User: The target is a cupin type-2 domain-containing protein from Alphaproteobacteria, possibly just one domain of it.

Target sequence: MTDHIPQYSWETIPERELRSGVVQKVFRGDDVLIGQTTLHPGMTTAPHSHPYEQIFMILKGRVTLHVGDQSFDCPAGTVVRIPPNVIHWADGPREEDGPALNMDVWTPLRPDYAEHTTYQTDRFSR

The starting design is a 65-residue minibinder: SSEQAEHVIDVLEQLKQEIQDGNFSKKLVLKLLKWAQKALPNLSPEERKEVKKMMQEVKELLKKQ

Computed backbone of the complex, before any changes:
Amino acid sequence: MTDHIPQYSWETIPERELRSGVVQKVFRGDDVLIGQTTLHPGMTTAPHSHPYEQIFMILKGRVTLHVGDQSFDCPAGTVVRIPPNVIHWADGPREEDGPALNMDVWTPLRPDYAEHTTYQTDRFSR
Amino acid sequence: SSEQAEHVIDVLEQLKQEIQDGNFSKKLVLKLLKWAQKALPNLSPEERKEVKKMMQEVKELLKKQ
Repeated sequence: MTDHIPQYSWETIPERELRSGVVQKVFRGDDVLIGQTTLHPGMTTAPHSHPYEQIFMILKGRVTLHVGDQSFDCPAGTVVRIPPNVIHWADGPREEDGPALNMDVWTPLRPDYAEHTTYQTDRFSR
Repeated sequence: SSEQAEHVIDVLEQLKQEIQDGNFSKKLVLKLLKWAQKALPNLSPEERKEVKKMMQEVKELLKKQ
């Protein structure tokens, strides 16, 4: 027996500013977290790592992604796997390219971003 | 801010570990030291002192390689 499955839309999911020029919406399953992030020209860069595997995607626009000492030119259609515990960051889009739309998938579920998924009722998040 | 200081410290701690493990890029280490240097004006005096100490520790470990 399948319980009711709620439907969500990225259009109405709450957003938050992670840092200057970086605005994110998140959605969780049990073991996976998805982020949809708008990256603005002039955004603050934030090199970091985490114990979660990340699938980095660009849906619109163009950025430069750094993973360790590799750098990737990332136009729309980019998909890159970022291994756990590797320092990575993106440079903001060039002013002439305008904002970029990024999608990220993390596994296992990252707890720090999951706290922003409370709009997905307590029953779903358990 | 304190959140900014935590990010910088976490990166510097990871660089120290990678150098000690022999699994590092000198180019990346130098790039991230430059980034940490640029972050210093945004930190409190106490945070700045702590970050500078860690940057020096990274530089010393790098020299030993």

How does it sit on the target?

Expert: All structures and changes in binding here are computed predictions, not observations. The binder's helix 2 lies against a largely nonpolar patch: L28 meets target G68 and W89, K31 rests on W89, L32 contacts P47, I87 and W89, and W35 covers P47. From helix 1, Q14 and L15 touch target I87, and Q14 hydrogen-bonds to S49 and the N85 backbone. Binder loop residue S25 hydrogen-bonds to target D69.

User: Take that design as the reference, the best so far. What happens if its helix 1 gets E to Q at position 6 and E to N at position 13?

Expert: The candidate ranks about the same, so the reference stays. Neither position holds a steady target contact before or after, which may be why removing these negative charges matters little.

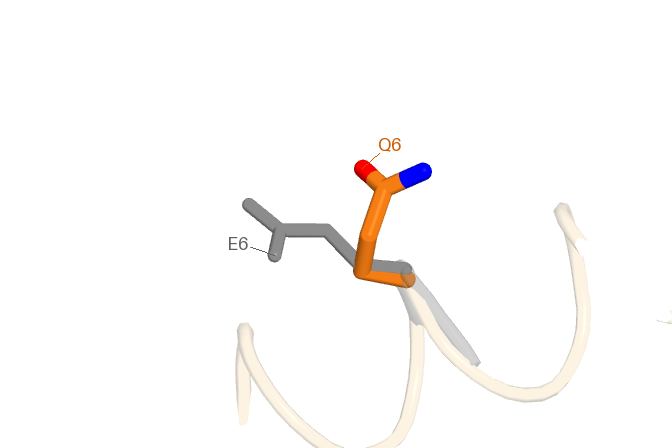
E to Q at position 6, with no target residue near enough to draw; close-ups show old side chains gray, new ones orange and target residues blue. These views use one predicted model apiece and draw its polar contacts as dashes; a bond that most other predictions lack is treated as absent in the text.

User: What about V to F at position 11, in helix 1, with S to N at position 25?

Expert: That ranks worse. The larger F11 presses on target P47 and I87, which V11 only grazes, and N25 keeps the bond to D69. Binder K27 and K31 gain contacts with target D69 and H66, but Q14 loses its hold on S49, N85 and I87. The ring may displace helix 1, though neither mutation is tested alone.

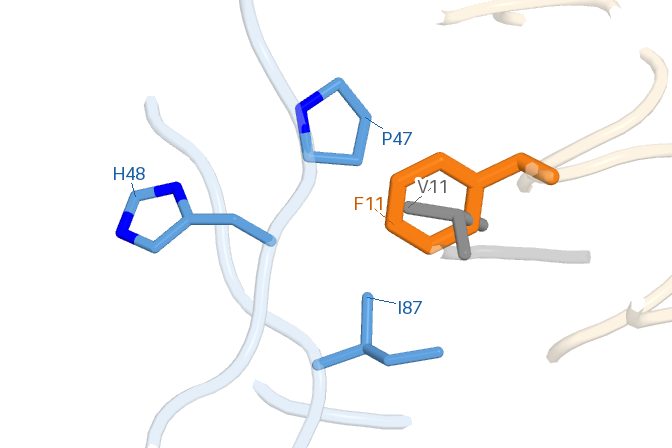
V to F at position 11, beside target P47, H48 and I87.

User: And E to I at position 18, S to V at position 25 and L to A at position 32?

Expert: This candidate ranks far worse, with no reliable placement on the target. E18, in helix 1, only brushes target N85. Valine lacks the hydroxyl S25 offers target D69, and alanine probably leaves a gap among P47, I87 and W89.

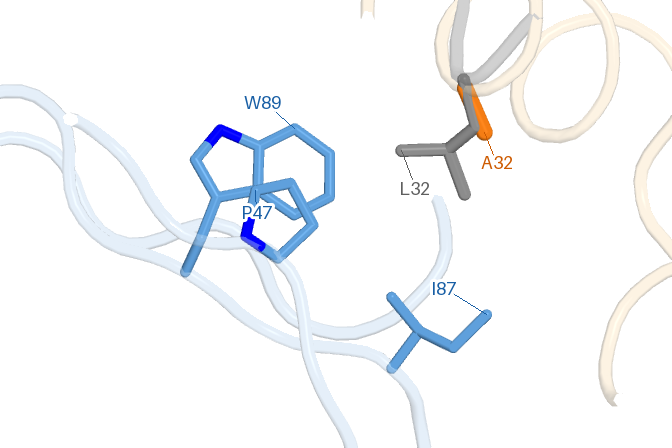
L to A at position 32, overlaid on the earlier pose near target P47, I87 and W89.

User: How about L to M at position 15, K to E at position 31 and L to F at position 32?

Expert: It ranks far worse, and its position is uncertain. All the replaced residues touch target I87 or W89. A rigid phenylalanine may not fit leucine's space, and E31 could bring negative charge near target D69.

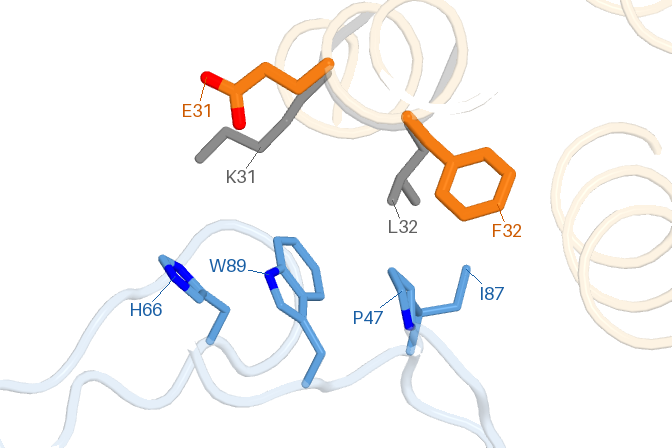
L to F at position 32 and K to E at position 31, overlaid on the earlier pose near target P47, H66, I87 and W89.

User: Suppose helix 2 takes L to G at position 28, K to Q at position 31 and L to F at position 32.

Expert: The result ranks far worse, without a dependable pose. Every residue replaced here contacts target W89. Glycine removes the side chain covering target G68 and W89, and also tends to destabilize helices.

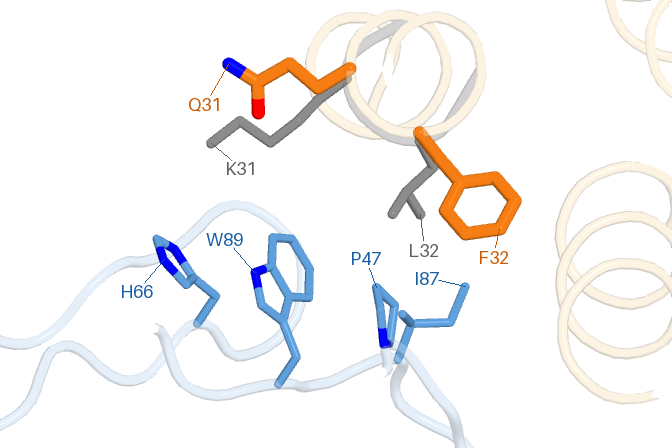
L to F at position 32 and K to Q at position 31, overlaid on the earlier pose near target P47, H66, I87 and W89.

User: What do L to E at position 15 and L to A at position 32 do?

Expert: The pair ranks worse, and no clear binding arrangement emerges. Both leucines contact target I87, so trading them for a charge and a methyl group plausibly strips away its nonpolar cover.

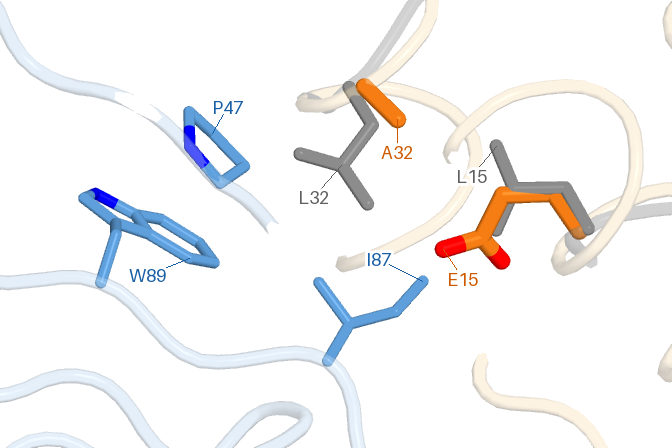
L to A at position 32 and L to E at position 15, overlaid on the earlier pose near target P47, I87 and W89.

User: And S to R at position 25, L to V at position 28 and L to M at position 32?

Expert: Together they rank far worse, leaving the pose in doubt. Arginine could in principle pair with target D69, but nothing shows that it does. Valine and methionine remain nonpolar, so leucine's shape may matter against target W89.

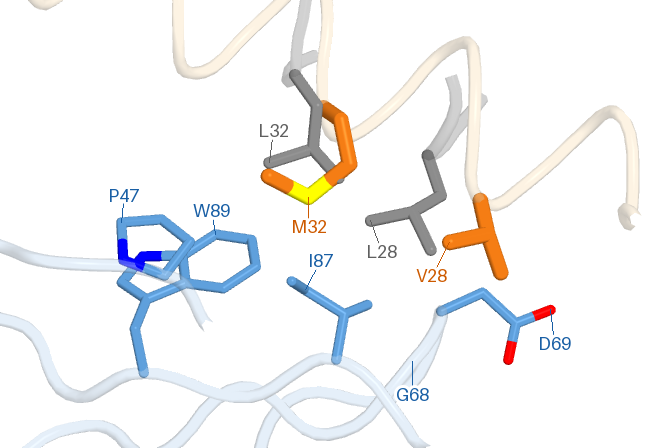
L to M at position 32 and L to V at position 28, with target P47, G68, D69, I87 and W89.

User: What about Q to Y at position 14 with L to A at position 32?

Expert: That candidate ranks far worse and cannot be placed with confidence. Tyrosine replaces the amide that bonds to target S49 and N85, while alanine again shortens the side chain facing P47, I87 and W89. Either could be responsible.

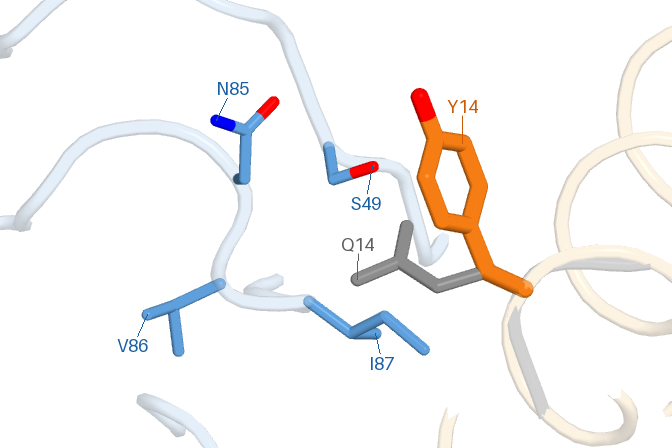
Q to Y at position 14, overlaid on the earlier pose near target S49, N85, V86 and I87.

User: How do L to R at position 28 and W to I at position 35 fare?

Expert: They rank far worse, with no trustworthy pose. Arginine puts charge where leucine meets target G68 and W89, and isoleucine lacks the broad ring that covers target P47. Both ends of helix 2's nonpolar strip probably suffer.

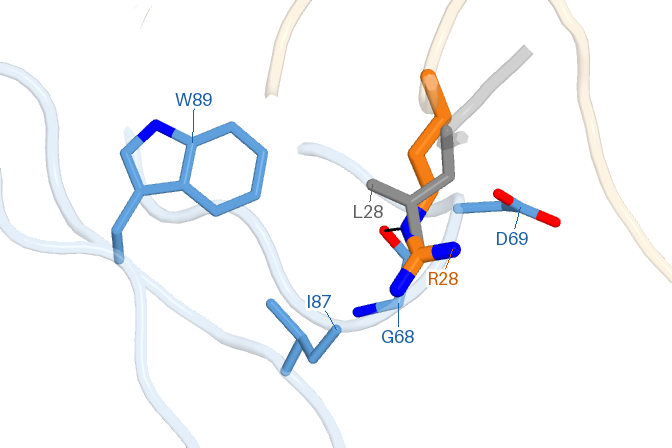
L to R at position 28, with target G68, D69, I87 and W89.

User: And Q to T at position 14 with L to E at position 32?

Expert: This ranks far worse too, its placement unresolved. Threonine may be too short to reach target S49 and N85. Glutamate among target P47, I87 and W89 would bury a charge with no obvious partner.

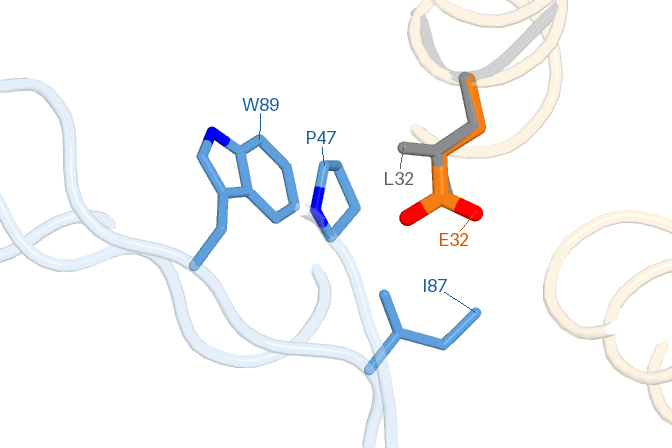
L to E at position 32, overlaid on the earlier pose near target P47, I87 and W89.

User: What if L to E at position 15 accompanies L to R at position 28?

Expert: The combination ranks far worse and finds no convincing pose. Charges replace the leucines facing target I87, G68 and W89. Binder L32 remains, so it apparently cannot hold the site without its neighbors.

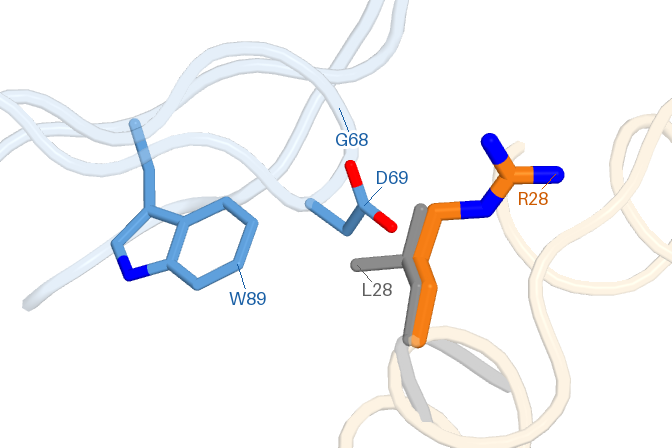
L to R at position 28, overlaid on the earlier pose near target G68, D69 and W89.

User: What about Q to Y at position 4 and E to Q at position 18, both in helix 1?

Expert: This candidate ranks better and becomes the reference. Q4 has no lasting contact, whereas Y4 lies against target T44 and hydrogen-bonds to the T45 backbone. Q18 gives up E18's faint touch on target N85. The binder shifts: Q14 loses its contacts, while K27 reaches target D69, L28 reaches I87 and K31 bonds to H66. Tyrosine, offering both a ring and a hydroxyl, is the likelier contributor, though the mutations come together.

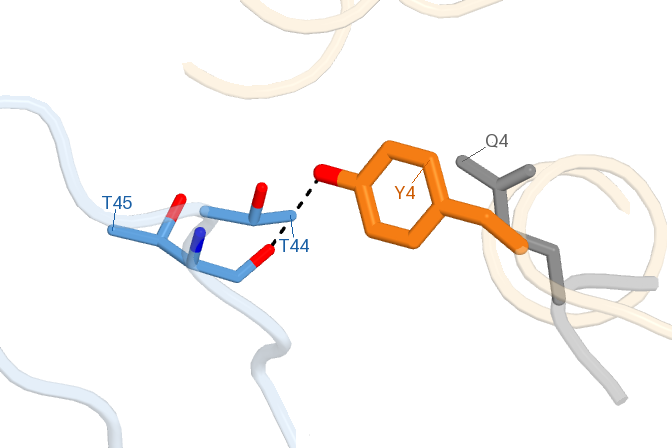
Q to Y at position 4, beside target T44 and T45.

User: From there, what do Y to W at position 4 and L to V at position 32 do?

Expert: They rank worse. W4 contacts target T44 and A46 but lacks the T45 backbone bond, and the shorter V32 only skims I87, leaving P47 and W89. Binder K31 loses target H66, and W35 loses a bond to T45. Gains elsewhere, including binder Q14's bond to target S49, apparently do not compensate.

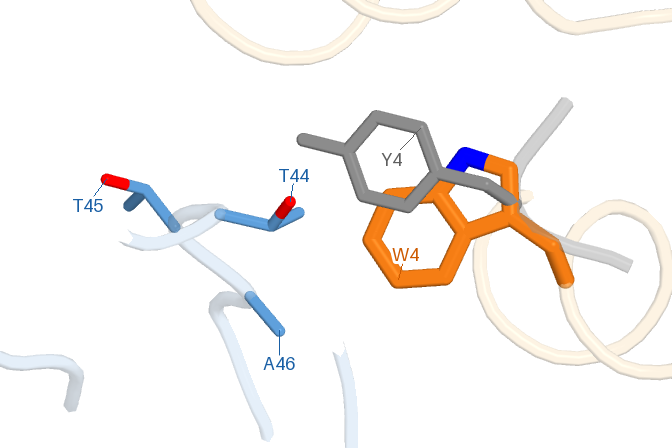
Y to W at position 4, with target T44, T45 and A46.

User: And S to L at position 25 with L to A at position 32?

Expert: That ranks far worse, and the pose becomes unreliable. Leucine cannot make serine's bond to target D69, and alanine likely underfills the space by P47, I87 and W89, even with binder Y4 present.

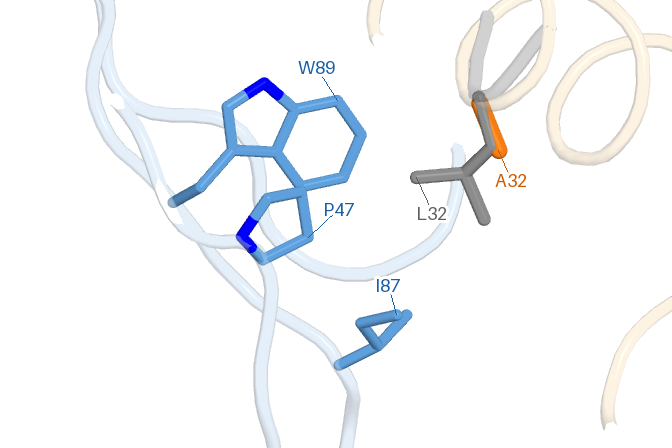
L to A at position 32, overlaid on the earlier pose near target P47, I87 and W89.

User: How about K to M at position 31 and A to V at position 39, in helix 2?

Expert: The pair ranks better, giving a new reference. In the outgoing one, K31 hydrogen-bonds to target H66 and S71 and lies against H66 and W89. M31 forfeits those bonds, keeps the packing and adds D69. A flexible, uncharged chain may suit those rings, being easier to shield from water. V39 adds a light touch on target T45, where A39 has no steady contact, and may share the credit.

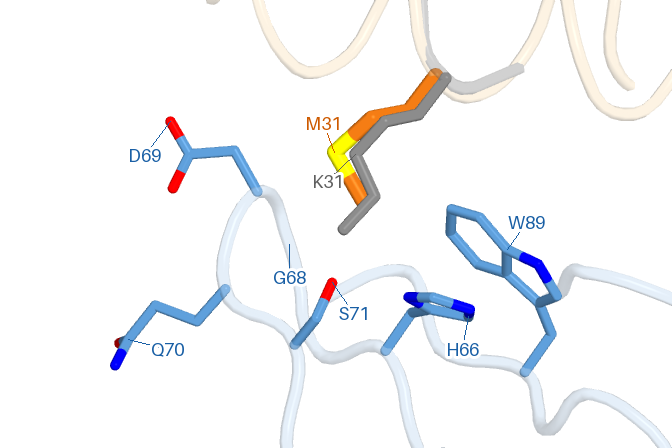
K to M at position 31, with target H66, D69, S71 and W89.

User: What happens with Y to L at position 4 and K to R at position 27, in helix 2?

Expert: The candidate ranks far worse. L4 loses tyrosine's contacts with target T44 and T45. R27 keeps K27's bond to the target D69 backbone and adds one to S71, but stops packing on D69. Binder Q14 regains target S49 and I87, while H7 leaves A46 and L28 leaves I87. Losing the tyrosine anchor may let the binder slip.

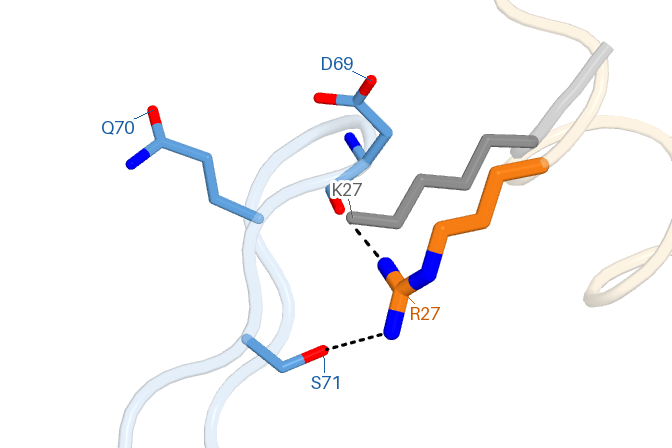
K to R at position 27, beside target D69, Q70 and S71.

User: And Y to D at position 4, M to Q at position 31 and L to I at position 32?

Expert: These rank far worse. D4 makes no steady contact, Q31 keeps target W89 but loses H66 and D69, and I32 keeps P47 and W89 but loses I87. Binder W35's bond to target T45 also goes, though Q14's to S49 returns. The cost is probably shared.

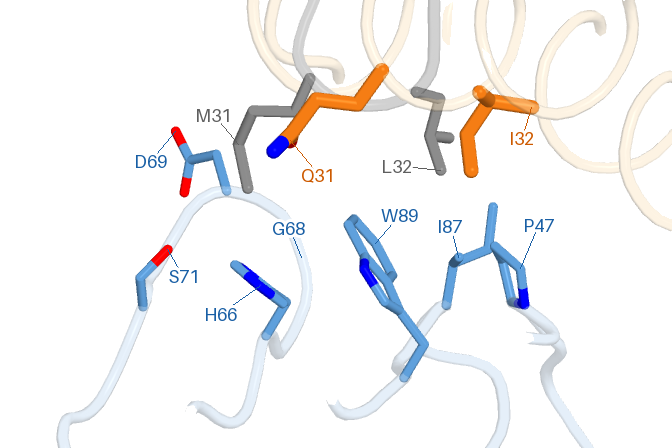
M to Q at position 31 and L to I at position 32, with target P47, H66, D69, I87 and W89.

User: What about S to M at position 1, I to M at position 9 and K to Q at position 64?

Expert: This candidate ranks better and takes over as the reference. The positions lie at the N-terminus, in helix 1 and in helix 3. None steadily touches the target before or after, so contacts do not explain the gain.

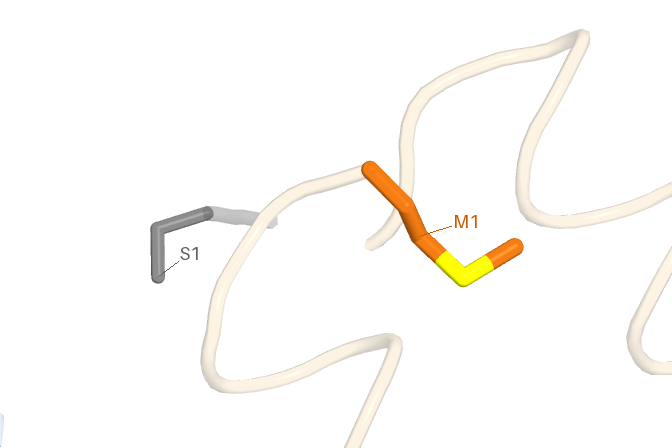
S to M at position 1, with the old binder overlaid on the new pose and no target residue near enough to draw.

User: Which design is best overall?

Expert: That latest reference ranks far better than the start, and its interface is predicted with confidence. It carries the mutations to M1, Y4, M9, Q18, M31, V39 and Q64.

Final sequence: MSEYAEHVMDVLEQLKQQIQDGNFSKKLVLMLLKWAQKVLPNLSPEERKEVKKMMQEVKELLKQQ

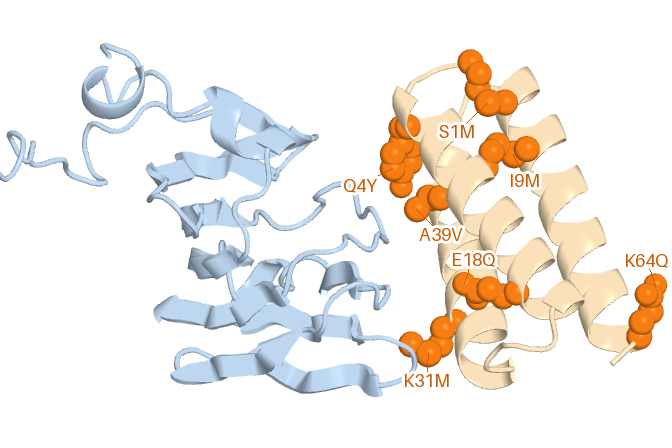
The final complex, with the target pale blue, the binder pale orange and side chains that differ from the start as orange spheres.

User: So what does this target want from a binder?

Expert: The predictions favor a nonpolar strip on helix 2: L28 against target G68, I87 and W89, L32 among P47, I87 and W89, M31 against H66, D69 and W89, and W35 over P47 with a bond to T45. Hydrogen bonds flank it. Binder S25 and K27 engage target D69, Y4 pairs ring packing on T44 with a bond to the T45 backbone, and H7 rests on A46 while bonding to the P47 backbone. Binder Q14's starting contacts appear dispensable.

The predictions disfavor shrinking, reshaping or charging L28 and L32, putting charge at binder position 15, and replacing Y4 with tryptophan, leucine or aspartate. Each of those mutations comes with others, so individual costs remain uncertain, but every candidate that replaces L28, L32 or Y4 ranks worse than its reference.